Tuning a minibinder against a bacterial response regulator

The site on this bacterial response regulator transcription factor posed a problem of mixed chemistry. Its loops set tyrosine rings beside acidic and basic side chains, while a neighboring helix offered hydrophobic ones, so a binder had to bury nonpolar surface without stranding polar groups.

Target sequence: MNVLLVDDSEILRNHLMTILAEMENVTIVGESIDTESAIRDIKKKRPDLMILDIRIPGEGGIHVLKTAKEKYPDMRVIIYTDYPYPQYQTKCIELGADYFFDKSTETEKMIDKIRQLAWETGAR

The starting design, a 94-residue minibinder, faced the site with helices 1 and 4: SEEREERIYERYERIQDRIFKVIDRLFLRQGNSPSDVIDALGEEAEDDDDDDDDFREVVRELKSALASLDEVRYNRLRQIVRRVIQRRIEAALQ

Folding the sequences together gives this model.
Amino acid sequence: MNVLLVDDSEILRNHLMTILAEMENVTIVGESIDTESAIRDIKKKRPDLMILDIRIPGEGGIHVLKTAKEKYPDMRVIIYTDYPYPQYQTKCIELGADYFFDKSTETEKMIDKIRQLAWETGAR
Amino acid sequence: SEEREERIYERYERIQDRIFKVIDRLFLRQGNSPSDVIDALGEEAEDDDDDDDDFREVVRELKSALASLDEVRYNRLRQIVRRVIQRRIEAALQ
Repeated sequence: MNVLLVDDSEILRNHLMTILAEMENVTIVGESIDTESAIRDIKKKRPDLMILDIRIPGEGGIHVLKTAKEKYPDMRVIIYTDYPYPQYQTKCIELGADYFFDKSTETEKMIDKIRQLAWETGAR
Repeated sequence: SEEREERIYERYERIQDRIFKVIDRLFLRQGNSPSDVIDALGEEAEDDDDDDDDFREVVRELKSALASLDEVRYNRLRQIVRRVIQRRIEAALQ
């Protein structure tokens, strides 16, 4: 399962890469730090899963989500953010986000979901 | 109203963002003890030319929460910040 990380925090990306590198059937195909690079990377790398923060430089993560789901409707998108507020969650779900996790309280739930998704992809 | 609620969320999003930038900068250099975090947040509050009472109140609550800890890991520190921020949002929305 090919995964794109989209987040402007170097420390957070390094933490996630360490955790995900221990998973079987998970390959991190790239890291994007802003809106423009994220849109370029989803086209170039065509990940199976994107882990996407809402607050990134440029037009923002909601724009990336909209673009990804319009052009690549089969790409799964996990929203992973420190800003899990109702206006963002509602908008992301409406735009087709597959999952929404709070960075502060739900990291383990997200990791379990990624492991489940990787297993389902491998079992096919 | 929805506009009032959105302004409250935006205010505390900016406060949270400032605090996380301080935390990330600290953990890139070294020093992840509660006292190092408290000192760094205090310096950020002093460098603020604005009378942002909400930022100073959040920092005061964080200093209090951290004072009882011997050690703090990066993820635990972020959780503490998020709890303080969420509580203040809830109070402001009342």

All structures and binding changes here were computational predictions, not observations. Each variant was built on the best design so far, the baseline, and compared with it. Substituted residues always belong to the binder, and their contact partners to the target.

Variant 1. Tyr9→His + Gln16→Arg + Arg82→His spanned both helices. Tyr9 had packed on target Tyr85, Gln16 had hydrogen-bonded to Tyr85 and the Asp82 backbone, and Arg82 had formed salt bridges with Asp82 and Asp102. At first pass, the combination seemed to hurt predicted binding badly. No reliable pose emerged. Histidine, shorter and mostly neutral, may have failed to replace those bridges.

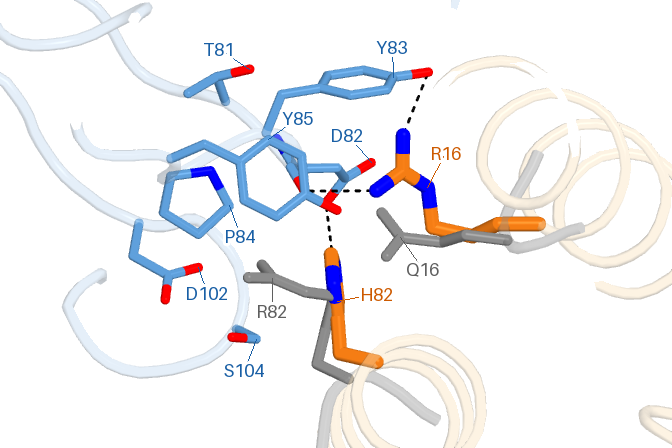
Arg82→His and Gln16→Arg near target Asp82, Tyr85 and Asp102, with old side chains gray, new ones orange and target residues blue. These views use one predicted model apiece and draw its polar contacts as dashes; the discussion ignores those that don't recur across predictions.

Variant 2. Tyr9→Phe + Gln16→Arg + Phe20→Met altered the same Tyr9 and Gln16, plus a ring resting on target Asp82. With these changes, predicted binding was much poorer, and placement was uncertain. Arg16, common to both variants, may have been too long for glutamine's niche, but it was not isolated.

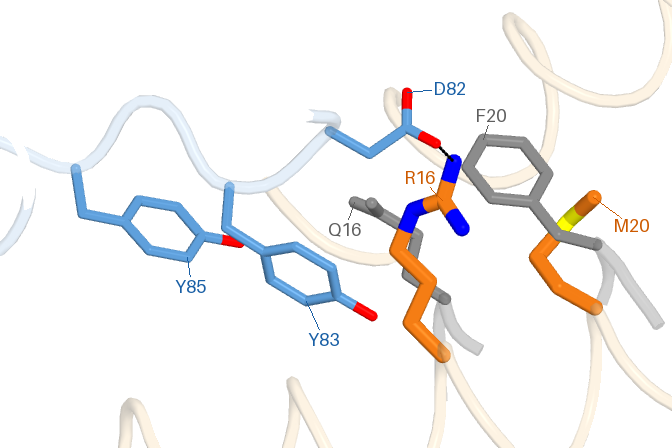
Gln16→Arg and Phe20→Met near target Asp82, Tyr83 and Tyr85.

Variant 3. Glu13→Met replaced a helix 1 acid that paired with target Arg55, lay against Tyr83 and Tyr85, and hydrogen-bonded to Tyr88. Per the model, this probably raised affinity, and it became the baseline. Met13 packed on Arg55 and Tyr83, while the binder's Glu10 took over the salt bridge. A flexible nonpolar chain plausibly suited these aromatic surroundings better than a carboxylate, which is costly to strip of water.

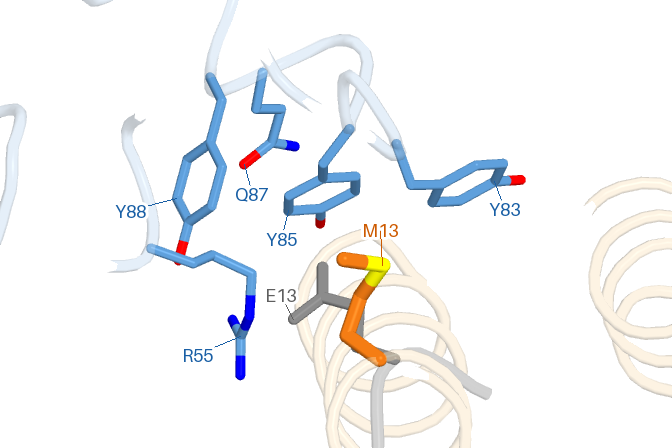
Glu13→Met among target Arg55, Tyr83, Tyr85 and Tyr88.

Variant 4. Glu6→Val + Phe20→Leu + Asp24→Leu changed helix 1 residues touching target Tyr85, Asp82 and Ser9, respectively. The set appeared strongly harmful to modelled binding, and no convincing complex formed. Leucine could not supply Asp24's hydrogen bond to Ser9, one possible cause.

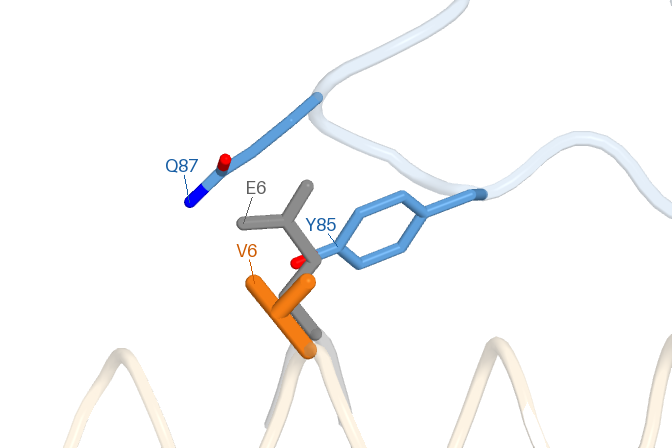
Glu6→Val near target Tyr85 and Gln87, laid onto the earlier design's pose.

Variant 5. Gln79→Glu changed a helix 4 amide that hydrogen-bonded to the backbone of target Ser104. Binding was expected to be poorer. Glu79 only grazed Ser104. A carboxylate cannot donate a hydrogen bond as an amide can, which may have mattered in this baseline.

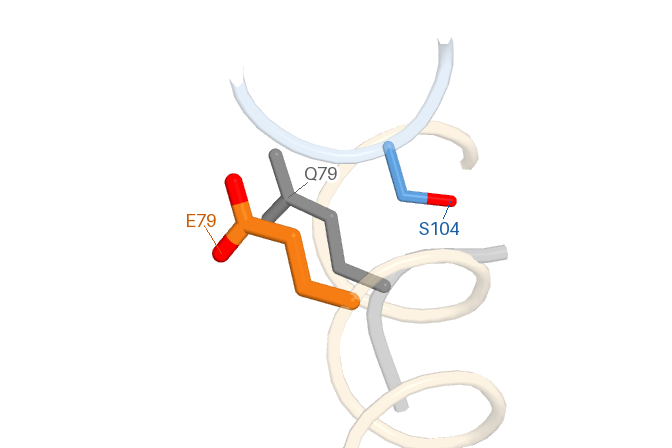
Gln79→Glu beside target Ser104.

Variant 6. Tyr9→Glu + Leu28→Phe + Asn75→Tyr + Ile89→Met reached both ends of the site. Tyr9 had lain on target Tyr83, Tyr85 and Pro86, Leu28 on Glu10 and Ile11, and Ile89 on Tyr83, while Asn75 brushed His15. The model suggested lower affinity and gave no trustworthy pose. Trading Tyr9's ring for a charge may have cost packing.

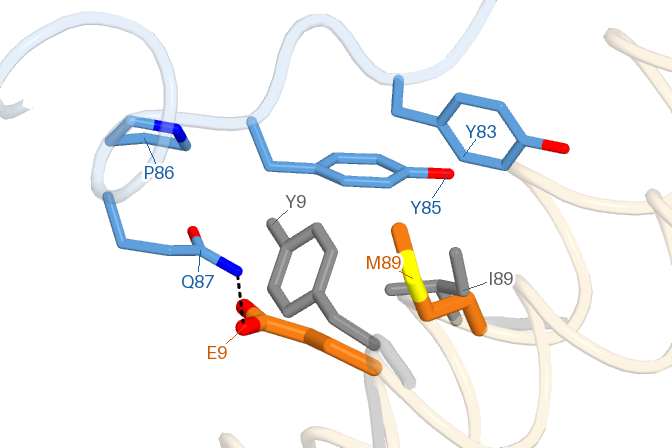
Tyr9→Glu and Ile89→Met near target Tyr83, Tyr85 and Pro86.

Variant 7. Asp17→Asn + Phe27→Glu + Tyr74→Met replaced a salt-bridge partner of target Arg55, a ring skimming Ile11, and a ring packed on Ile11 and His15. Together they seemed to damage predicted binding severely, leaving the pose unresolved. Neutralizing Asp17 or placing an acid near hydrophobic Ile11 could each have contributed.

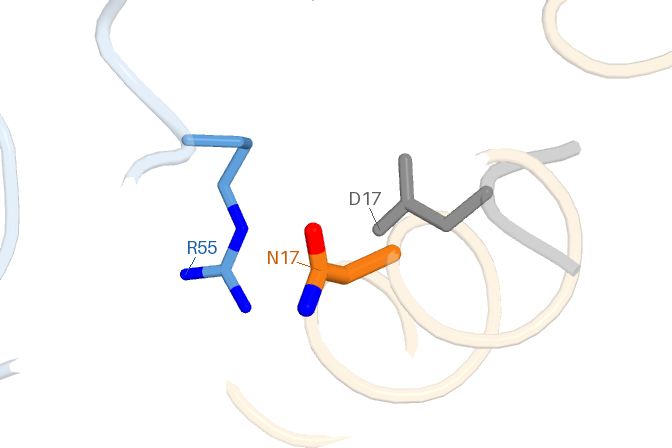
Asp17→Asn beside target Arg55.

Variant 8. Tyr74→Phe + Asn75→Phe + Gln86→Pro all lay in helix 4. Tyr74 had packed on target Ile11 and His15, Asn75 had brushed His15, and Gln86 had hydrogen-bonded to Tyr83. Predicted binding improved, and all three were carried forward. Phe74 packed on Ile11 and Leu12, Phe75 on Leu12 and His15, and Pro86 made no lasting contact. The paired rings probably covered the hydrophobic patch better, although no substitution was tested separately.

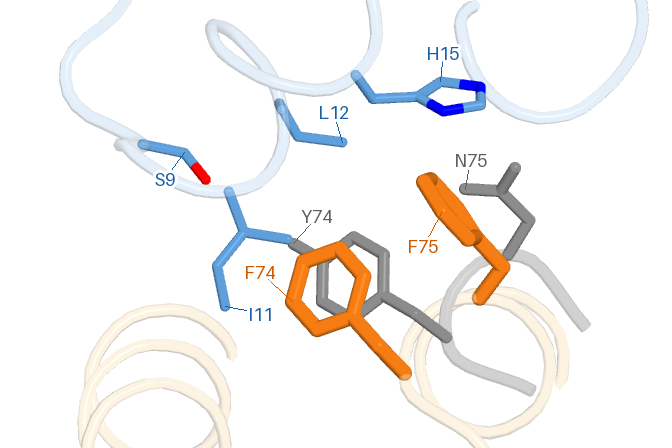
Tyr74→Phe and Asn75→Phe against target Ile11, Leu12 and His15.

Variant 9. Asp24→Glu + Arg76→Glu changed a hydrogen-bond partner of target Ser9 and a helix 4 residue with no stable contact. Per the model, affinity probably rose, and this became the baseline. Glu24 kept the Ser9 bond, packed on Ser9 and Ile11, and reached the backbone of target Glu10 and Ile11. Backbone NH groups at a helix's start welcome a carboxylate, so the extra length may have helped. Glu76 made no steady contact, but could have contributed indirectly.

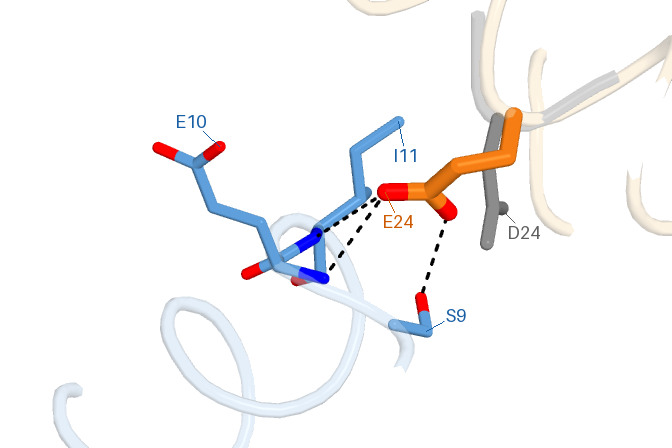
Asp24→Glu beside target Ser9, Glu10 and Ile11.

Variant 10. Glu10→Ala + Phe74→Asp + Phe75→Leu replaced an acid paired with target Arg55 and rings resting on Ile11 and His15. Modelled binding appeared to suffer greatly, with no dependable pose. Losing a salt bridge while putting a charge against the hydrophobic patch was a plausible explanation.

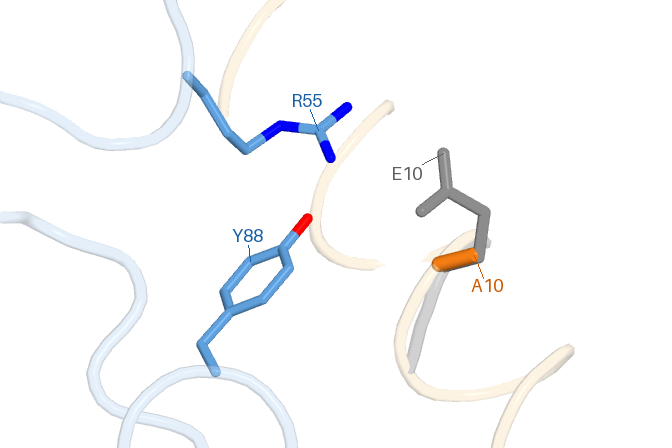
Glu10→Ala near target Arg55 and Tyr88, laid onto the earlier design's pose.

Variant 11. Arg73→Ser + Gln79→Glu changed a loop residue without steady contacts and the amide bonded to target Ser104. Binding was expected to be comparable, so the baseline stood. Neither new residue held a contact. Unlike in variant 5, losing the Ser104 bond carried no evident cost, suggesting that its value depended on context.

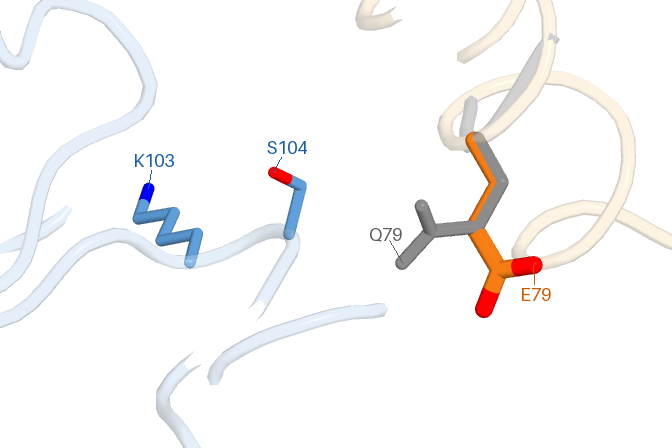
Gln79→Glu near target Lys103 and Ser104.

Variant 12. Tyr9→Thr + Gln16→Phe replaced a ring on target Tyr85, Pro86 and Gln87, and the amide bonded to the Asp82 backbone. The model pointed to far lower affinity and could not place the binder confidently. Threonine offered less packing surface and phenylalanine no side-chain hydrogen bond, so either might have been responsible.

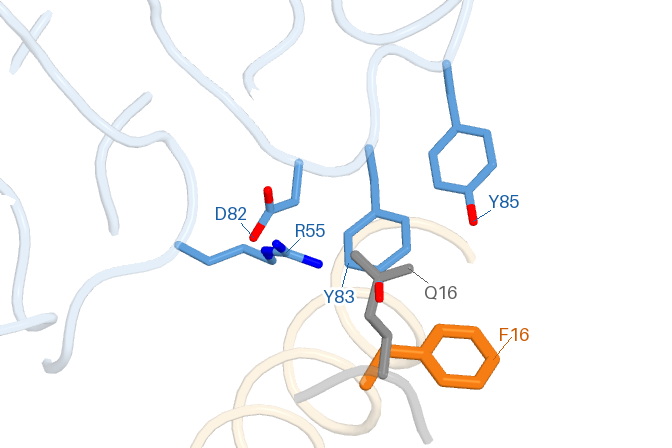
Gln16→Phe near target Asp82, Tyr83 and Tyr85.

Variant 13. Gln16→Trp + Asp17→Leu + Glu24→Gln + Ile89→Leu changed residues that engaged the target's Asp82 backbone, Arg55 and Tyr83, Ser9 through Ile11, and Tyr85, respectively. These seemed to weaken predicted binding sharply, and no credible pose remained. Several polar interactions were probably disrupted at once.

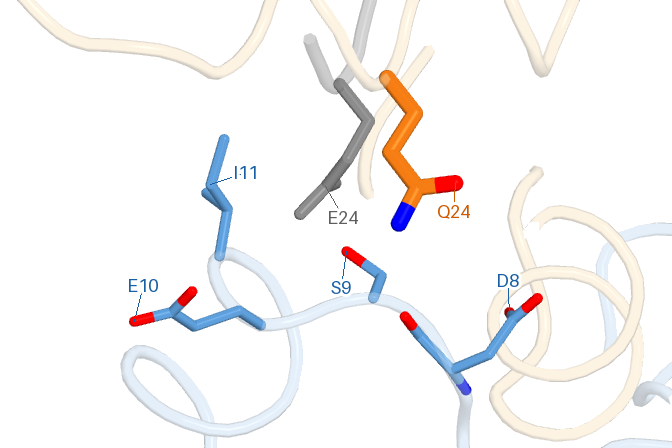
Glu24→Gln near target Ser9, Glu10 and Ile11, laid onto the earlier design's pose.

Variant 14. Arg29→Lys changed a helix 1 residue with no steady target contact. Predicted binding was comparable, and the baseline stayed. Lys29 also remained clear of the target, as suited a charge-preserving swap outside the interface.

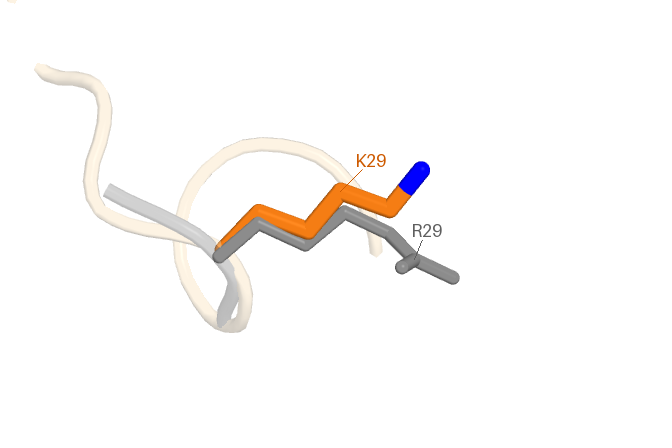
Arg29→Lys, with no target residue close enough to draw.

Variant 15. Arg29→Lys + Gly31→Gln + Asp70→Asn + Arg73→Ser combined that position with three loop positions, none in steady contact with the target. Per the model, affinity probably increased, and all four entered the baseline. The new residues made no lasting contacts either, and the binder's Arg82 stopped packing on target Pro84. The contacts did not explain the gain.

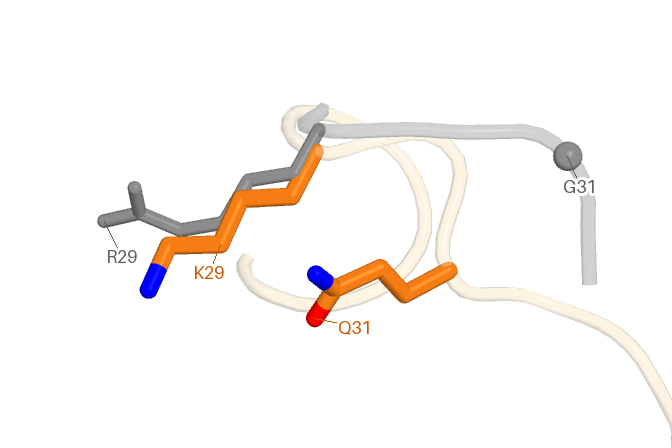
Arg29→Lys and Gly31→Gln, with no target residue close enough to draw.

Variant 16. Tyr12→Phe + Gln79→Glu + Ile85→Val changed a ring without steady contacts, the partner of target Ser104, and a residue grazing Tyr85. The set looked neutral for predicted binding and was not kept. Phe12 stayed clear, Glu79 and Val85 made only glancing contacts, and the binder's Arg82 lost its Ser104 hydrogen bond. That edge of the site appeared tolerant.

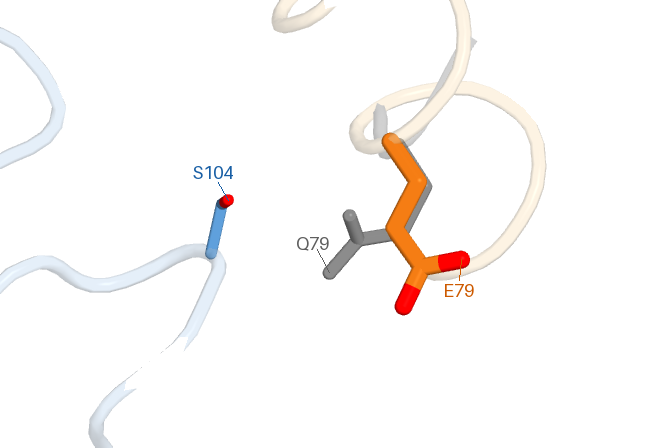
Gln79→Glu beside target Ser104.

Variant 17. Gln79→Glu + Ile85→Val changed the same neighbors of target Ser104 and Tyr85, leaving Tyr12 intact. Binding was again expected to be comparable, and the baseline held. Neither residue kept a steady contact, and Arg82's bond to Ser104 again disappeared, suggesting it was dispensable here.

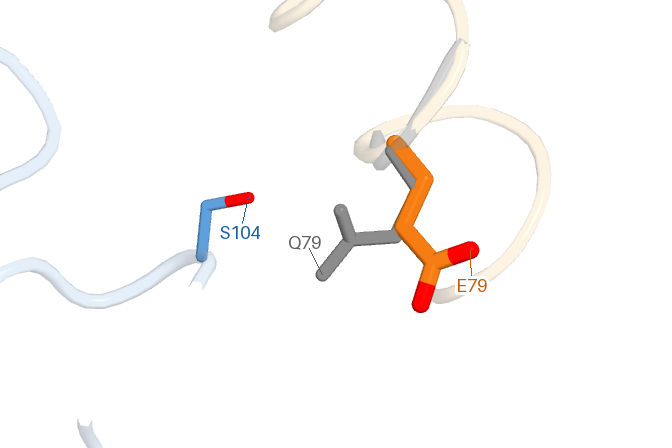
Gln79→Glu near target Ser104.

Variant 18. Gln16→Asn + Glu24→Asp + Phe74→His shortened side chains bonded to the backbone of target Asp82, Glu10 and Ile11, and replaced the ring on Ile11 and Leu12. The model indicated a large drop in affinity, and the pose shifted. Asn16 bonded to Asp82 but left Tyr83, Asp24 kept Ser9 but lost the backbone bonds, and His74 held only Ile11. Shorter reach and a more polar ring probably both counted.

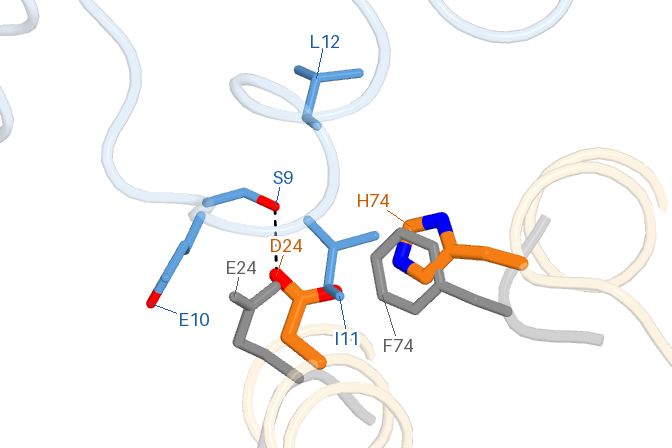
Glu24→Asp and Phe74→His near target Ser9, Glu10, Ile11 and Leu12.

Variant 19. Glu10→Lys + Phe27→Leu + Phe75→Leu + Arg82→Leu replaced the partners of target Arg55, Ile11 (lightly), Leu12 and His15, and Asp82 and Asp102, respectively. Predicted binding seemed to deteriorate heavily, with no secure pose. Lys10 may have repelled Arg55, and Leu82 could not pair with the aspartates.

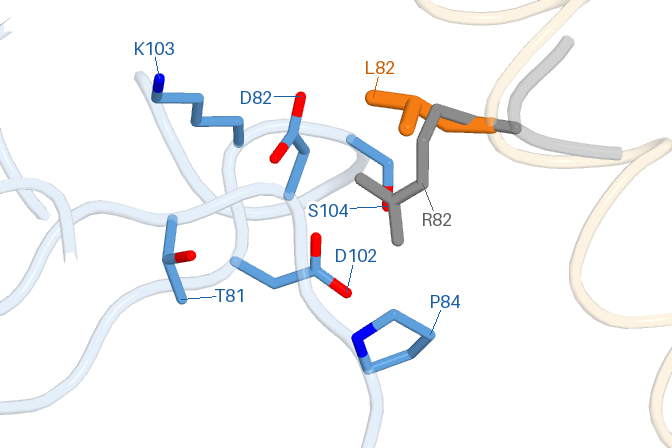
Arg82→Leu near target Asp82, Asp102 and Ser104.

The best design was variant 15, which also inherited the substitutions of variants 3, 8 and 9. It had a confidently modelled interface and was predicted to bind far better than the start.

Final sequence: SEEREERIYERYMRIQDRIFKVIERLFLKQQNSPSDVIDALGEEAEDDDDDDDDFREVVRELKSALASLNEVSFFELRQIVRRVIPRRIEAALQ

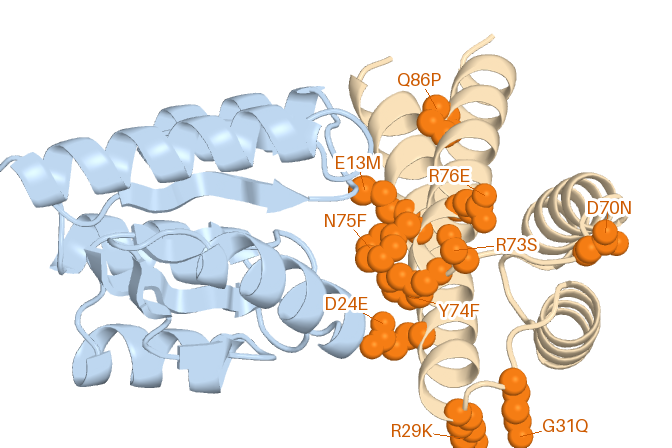
The final complex, target pale blue and binder pale orange, with side chains that differ from the start as orange spheres.

The predictions favored a binder that matched the target patch by patch. Among nonpolar side chains, they favored Met13 amid the target's tyrosines, Tyr9 on target Tyr85, and Phe74 and Phe75 over target Ile11, Leu12 and His15. Among polar ones, they favored the acids Glu10 and Asp17 facing target Arg55, Arg82 between target Asp82 and Asp102, Gln16 at the target's Asp82 backbone, and an acid at position 24 long enough to reach the backbone beyond target Ser9. They disfavored removing or reversing those charges, replacing Tyr9 or Gln16, and putting charged or small polar groups on the hydrophobic patch. Apart from Met13, these preferences rested on combined substitutions, so each position's share remained an inference.